Student: The target is an ASCH domain-containing protein from a Candidatus Bathyarchaeota archaeon, possibly just one domain of it, and the binder is a nanobody.

Target sequence: MPLFMVKKEAFDSCRFGKRDVDLRAVKPQWKNSKVGDIATIQCGRNLLRKRITKVHRGSLARIFKDVNYKRIFPEASTVFEAVRATRELYPDADEFMAFELEDII

Starting nanobody: QVQLQESGGGLVMTGGSLRLSCAVSGRTISKYDIAWFRQAPGKEREFVSGMDGSSGSTYSADSVKDRFTISRDKTKNTVYLQMNSLKPEDTAVYYCAARKSSSFLNDWDEDHFRYWGQGTQVTVSS

What does the site look like?

Tutor: It spans strands, loops and helices, with positive residues such as the target's Lys7, Arg24, Lys27 and Arg45, and nonpolar ones such as Met5, Phe73 and Leu89. Numbering is sequential along each chain, with no antibody scheme. All structures and binding outcomes here are computed, not measured. Each mutant is compared with the parent, the best design so far.

Student: The binder's Asp33, in CDR1, forms a salt bridge with the target's Lys7. Is aspartate 33 to tryptophan a predicted downgrade?

Tutor: Yes, a large one. The mutant has no reliable pose, though trading a small negative group for a bulky neutral ring would remove that bridge.

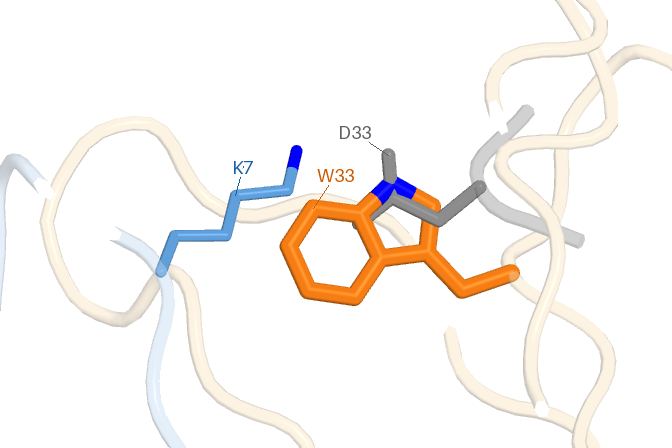
Aspartate 33 to tryptophan beside the target's Lys7, with the old side chain gray, the new one orange and target residues blue. The close-ups each come from a single predicted structure, whose polar contacts are dashed; the discussion ignores those that don't recur across predictions.

Student: Briefly, what is expected from aspartate 33 to valine, at that same bridge to Lys7?

Tutor: Much weaker predicted binding, again without a trustworthy pose. Valine is close to aspartate in size, so the lost charge seems to matter more than bulk.

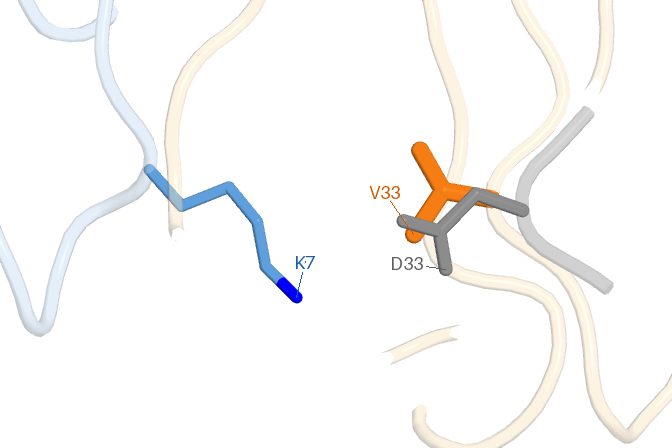
Aspartate 33 to valine, with the target's Lys7.

Student: The binder's Ser102, in CDR3, only grazes the target's Lys7. Would serine 102 to valine be predicted to bind less well?

Tutor: Yes, less well. Its placement is uncertain, and so faint a contact doesn't explain the loss. A branched side chain may disturb the loop's shape.

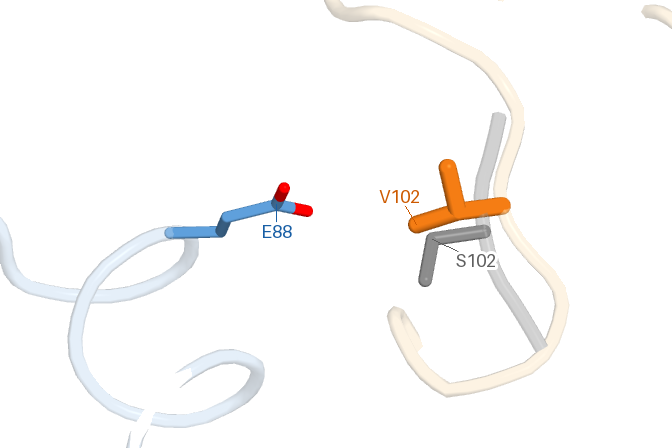
Serine 102 to valine, with the target's Glu88.

Student: Tell me if aspartate 33 to isoleucine, replacing Lys7's salt-bridge partner, compromises predicted binding.

Tutor: Yes, severely, and no dependable pose emerges. Extra hydrocarbon is presumably no substitute for a negative charge.

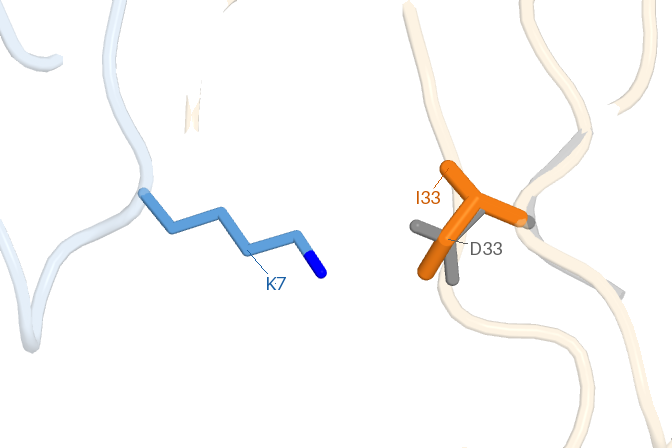
Aspartate 33 to isoleucine, laid onto the parent's pose, with the target's Lys7.

Student: In CDR2, the binder's Tyr59 rests against the target's Lys7, Lys8 and Cys43 and hydrogen-bonds to the Lys8 backbone. With tyrosine 59 to isoleucine as the only difference, would predicted binding stay the same?

Tutor: No, it would decrease. The new contacts can't be read with confidence, but isoleucine lacks both the broad ring and the hydroxyl that probably anchor tyrosine here.

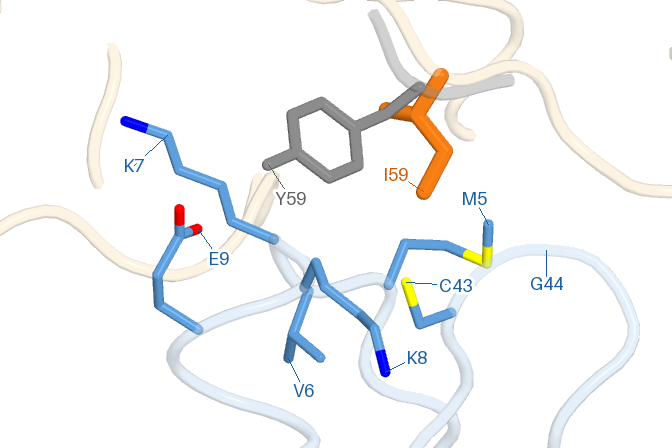
Tyrosine 59 to isoleucine, with target residues including Lys7, Lys8 and Cys43.

Student: The binder's Asn106, in CDR3, makes a backbone-to-backbone hydrogen bond with the target's Lys7 and touches Ala10. Should asparagine 106 to aspartate count as a predicted downgrade?

Tutor: No, essentially a lateral move, so the parent stays. Asp106 keeps those contacts and adds a salt bridge to the target's Arg19, while the binder's Asp62 gains a hydrogen bond to the target's Gln42. The new bridge may only repay the cost of pulling charges away from water.

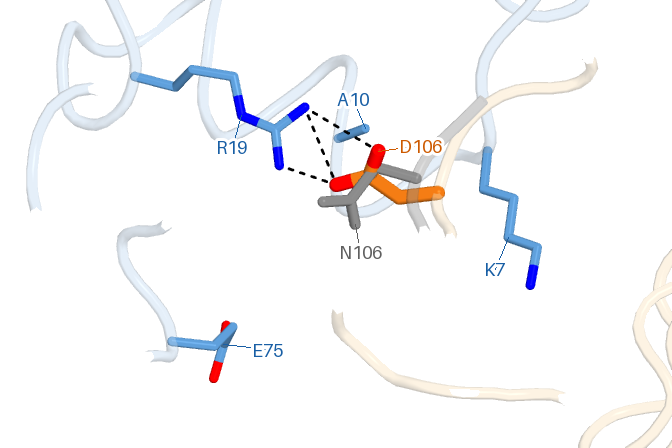
Asparagine 106 to aspartate, with the target's Lys7, Ala10, Arg19 and Glu75.

Student: The binder's Ser103, also in CDR3, just brushes the target's Glu75. What does serine 103 to lysine do to predicted binding?

Tutor: It improves it, and this mutant becomes the parent. Lys103 lies along Glu75 and hydrogen-bonds to its backbone, and the binder's Phe104 now reaches the target's Glu81. Lysine's length and hydrogen-bonding tip probably help. Its charge may suit this acidic patch too, though no salt bridge appears.

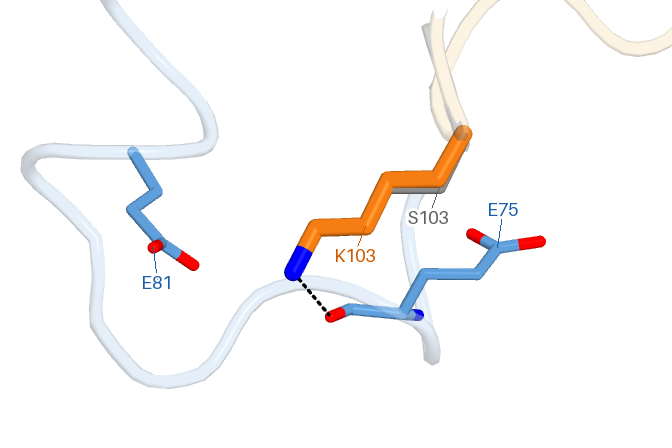
Serine 103 to lysine, with the target's Glu75 and Glu81.

Student: With Lys103 lying against Glu75 and bonded to its backbone, would lysine 103 to tyrosine be expected to bind less well?

Tutor: Yes, far less well. Tyr103 still touches Glu75, but the hydrogen bond and the charge are gone. Contact alone seems insufficient, and a rigid ring may fit awkwardly.

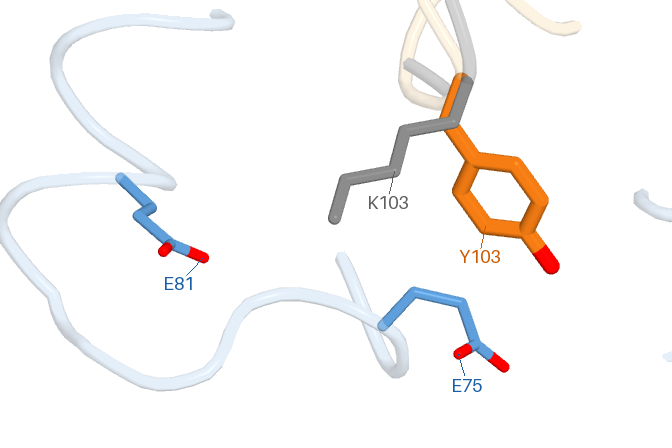
Lysine 103 to tyrosine, with the target's Glu75 and Glu81.

Student: In this parent, the binder's Tyr59 touches the target's Lys7 and Cys43 and bonds to the Lys8 backbone. Tell me if tyrosine 59 to glutamate harms predicted binding.

Tutor: Yes, it does. Glu59 only skims the target's Lys8, Cys43 and Gly44, and the binder's Asp107 loses its salt bridge to the target's Arg24. Even near lysines, a negative charge apparently can't replace the ring's fit.

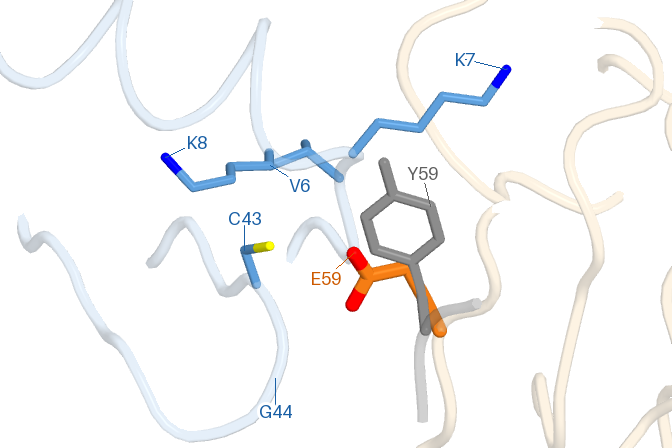
Tyrosine 59 to glutamate, with target residues including Lys8, Cys43 and Gly44.

Student: The binder's Asp52, in CDR2, also forms a salt bridge with the target's Lys7. If aspartate 52 to glycine were the only change, would computed binding hold level?

Tutor: No, it would drop. Gly52 makes no lasting contact. The binder's Lys65 also comes off the target's Arg45, although its Asp62 gains a hydrogen bond to the target's Gln42. Losing the bridge is the likeliest cause.

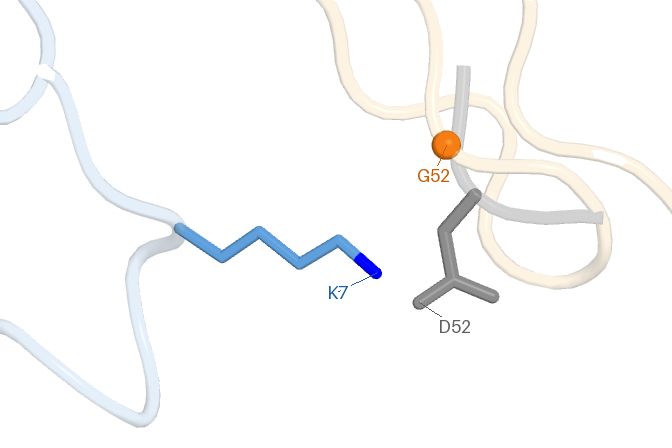
Aspartate 52 to glycine, with the target's Lys7.

Student: The binder's Leu105, in CDR3, sits against the target's Leu89 and hydrogen-bonds to Lys7 through its own backbone. Is leucine 105 to phenylalanine a predicted downgrade?

Tutor: No, an upgrade, and it is carried forward alongside Lys103. Phe105 keeps those contacts and also presses on the target's Glu88. The larger ring probably covers more of that helix.

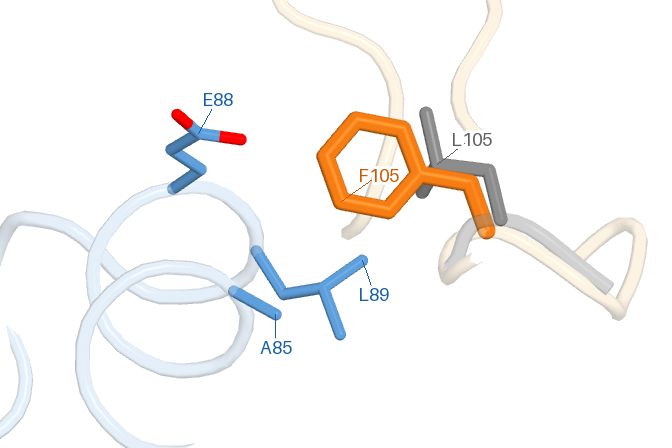
Leucine 105 to phenylalanine, with the target's Ala85, Glu88 and Leu89.

Student: Asp33 still pairs with Lys7 in the new parent. Briefly, aspartate 33 to tryptophan and predicted binding, in this background?

Tutor: It impairs it greatly, once more leaving no credible pose. The CDR3 gains apparently can't make up for the missing bridge.

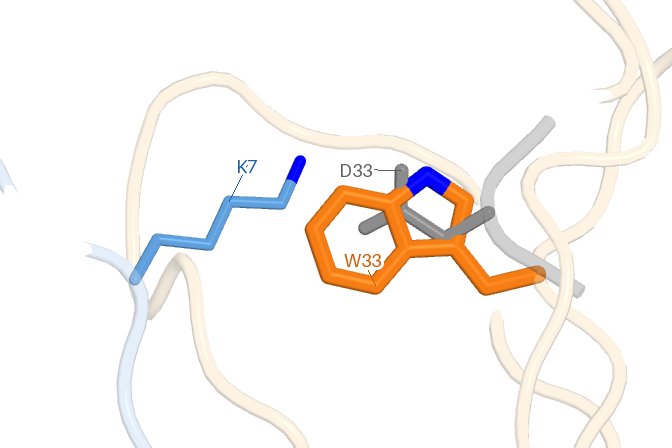
Aspartate 33 to tryptophan, with the target's Lys7.

Student: The binder's Ile29, in CDR1, has no consistent contact with the target. Would isoleucine 29 to valine be predicted to bind less well?

Tutor: No, it is predicted to bind better, so Val29 joins the parent. It makes no consistent contact either, which leaves the gain unexplained. An indirect effect on how CDR1 sits is possible.

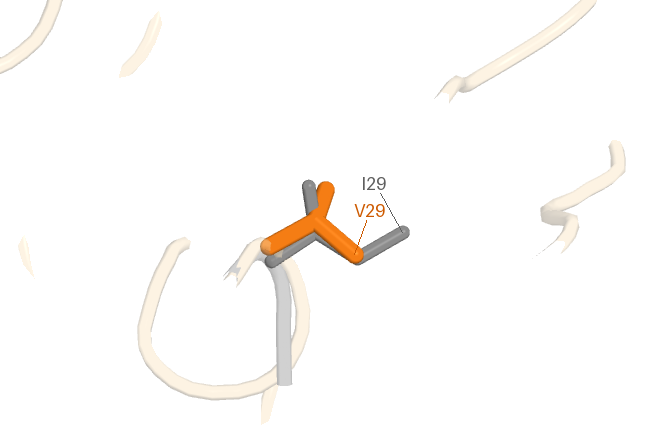
Isoleucine 29 to valine, with no target residue near enough to draw.

Student: The binder's Asp52 now leans on Lys7 as well as bridging to it. Tell me if aspartate 52 to threonine compromises modelled binding.

Tutor: Yes, heavily. Thr52 still touches Lys7, and the binder's Asp107 picks up contact with the target's Val6, but the salt bridge is lost. Taken with glycine, this suggests that the position needs its charge.

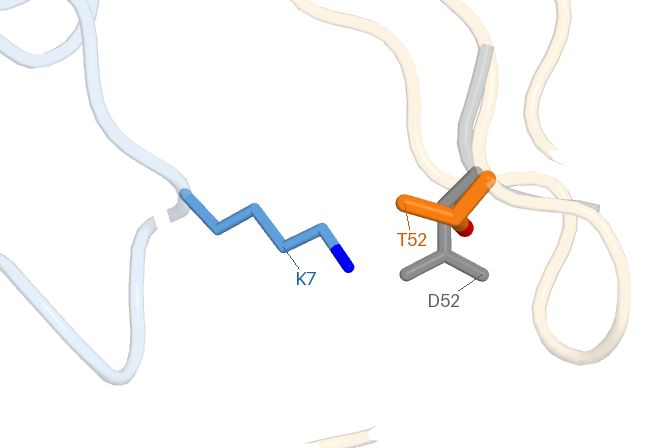
Aspartate 52 to threonine, with the target's Lys7.

Student: In CDR3, the binder's Trp108 covers the target's Met5, Val6 and Lys7, and its backbone hydrogen-bonds to that of Met5. With only tryptophan 108 to tyrosine, would predicted binding be unchanged?

Tutor: No, it would fall. Tyr108 keeps the bond and the contact with Met5 but lets go of Val6 and Lys7. The smaller ring seems unable to span that stretch.

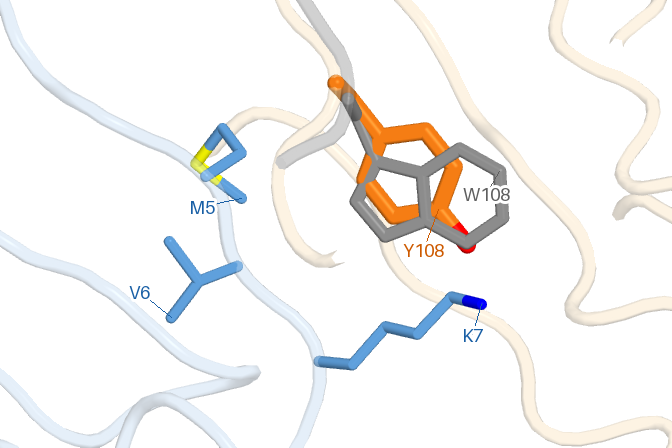
Tryptophan 108 to tyrosine, with the target's Met5, Val6 and Lys7.

Student: The binder's Tyr59 still meets Lys7, Cys43 and the Lys8 backbone. Should tyrosine 59 to valine be considered a predicted downgrade?

Tutor: Yes, a downgrade. Val59 makes only glancing contact with the target's Met5, Val6, Cys43 and Gly44. Like isoleucine and glutamate, it probably lacks tyrosine's combination of reach, flat surface and hydrogen-bond donor.

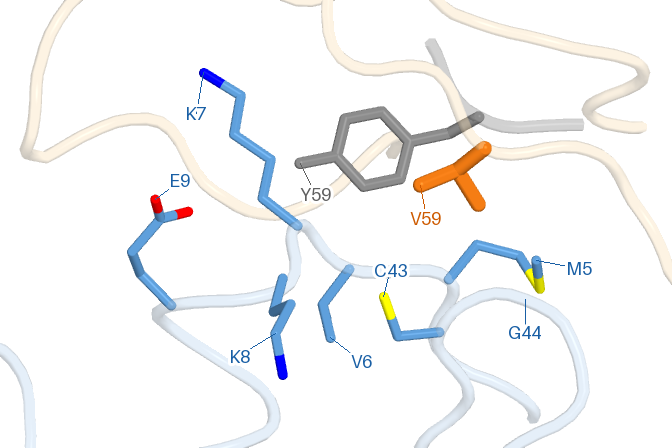
Tyrosine 59 to valine, with target residues including Met5, Val6, Cys43 and Gly44.

Student: How about aspartate 33 to glycine, at the bridge to Lys7, and predicted binding?

Tutor: It weakens it sharply. Gly33 has no stable contact. The binder's Tyr59 loses its bond to the Lys8 backbone and its Asp66 loses a salt bridge to Arg45, though Asp107 gains contact with Val6. Asp33 may therefore help position the wider interface.

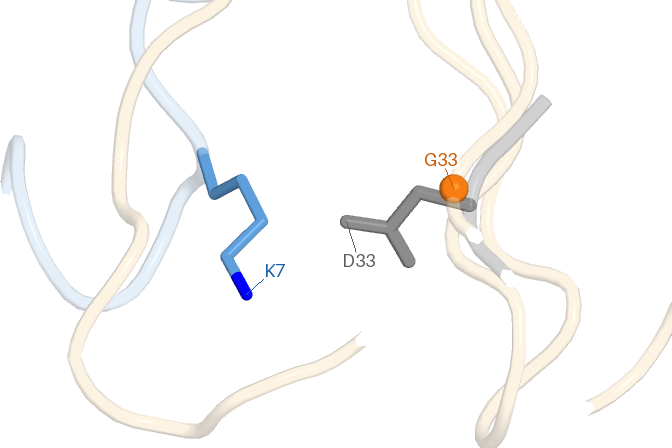
Aspartate 33 to glycine, with the target's Lys7.

Student: Would aspartate 33 to glutamate, again at the bridge to Lys7, be expected to bind less well than the parent?

Tutor: Yes, less well, though the drop is smaller than with the neutral replacements. Glu33 keeps the bridge, but the binder's Asp52 no longer leans on Lys7. Elsewhere, its Asn106 gains a hydrogen bond to Glu75 and its Asp107 touches Val6. The charge seems to suit, while the extra length may upset the fit around Lys7.

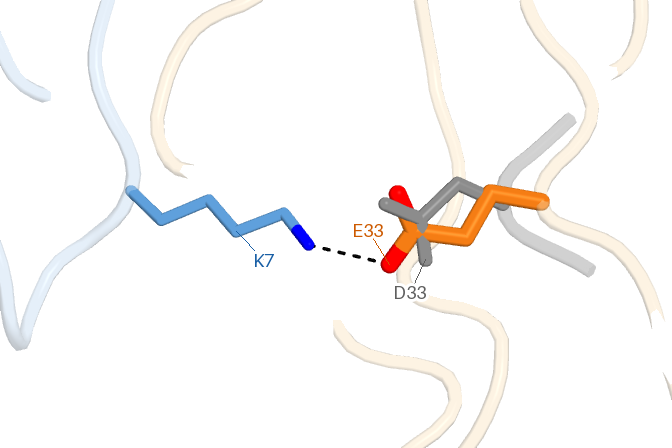
Aspartate 33 to glutamate, with the target's Lys7.

Student: Which design comes out best overall?

Tutor: The one carrying serine 103 to lysine, leucine 105 to phenylalanine and isoleucine 29 to valine. It is predicted to bind far better than the start, with a confidently modelled interface.

Final nanobody: QVQLQESGGGLVMTGGSLRLSCAVSGRTVSKYDIAWFRQAPGKEREFVSGMDGSSGSTYSADSVKDRFTISRDKTKNTVYLQMNSLKPEDTAVYYCAARKSSKFFNDWDEDHFRYWGQGTQVTVSS

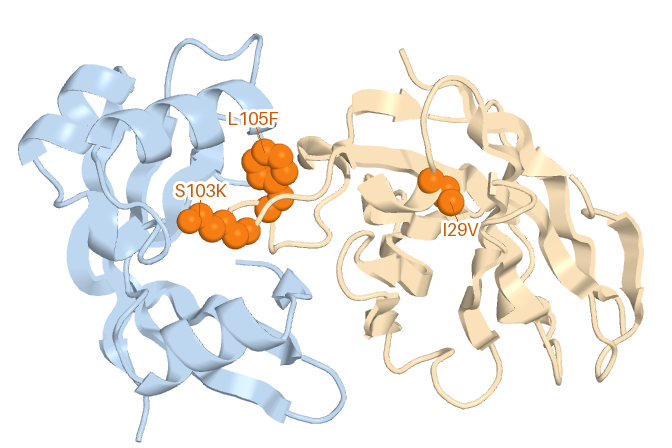
The whole final complex, with the target pale blue, the binder pale orange and the side chains that differ from the start as orange spheres.

Student: So what does this target want from a binder?

Tutor: Above all, the predictions favor short negative side chains around the target's Lys7, supplied by the binder's Asp33 and Asp52. They favor large aromatics nearby: Tyr59 against Lys7, Cys43 and the Lys8 backbone, and Trp108 across Met5 to Lys7. In CDR3, they prefer a long, flexible hydrogen-bond donor at 103 for the Glu75 backbone, and phenylalanine at 105 against Ala85, Glu88 and Leu89. Valine is preferred at 29 for unclear reasons, while 106 accepts asparagine or aspartate.

The binder's Phe104 sits by the target's Phe73, and its Asp66, Asp107, Asp109 and Asp111 pair with the target's Arg45, Arg24 and Lys27, but no mutation tests these positions. The predictions argue against neutralizing 33 or 52, lengthening 33, shrinking the aromatics at 59 or 108, and placing valine at 102 or tyrosine at 103.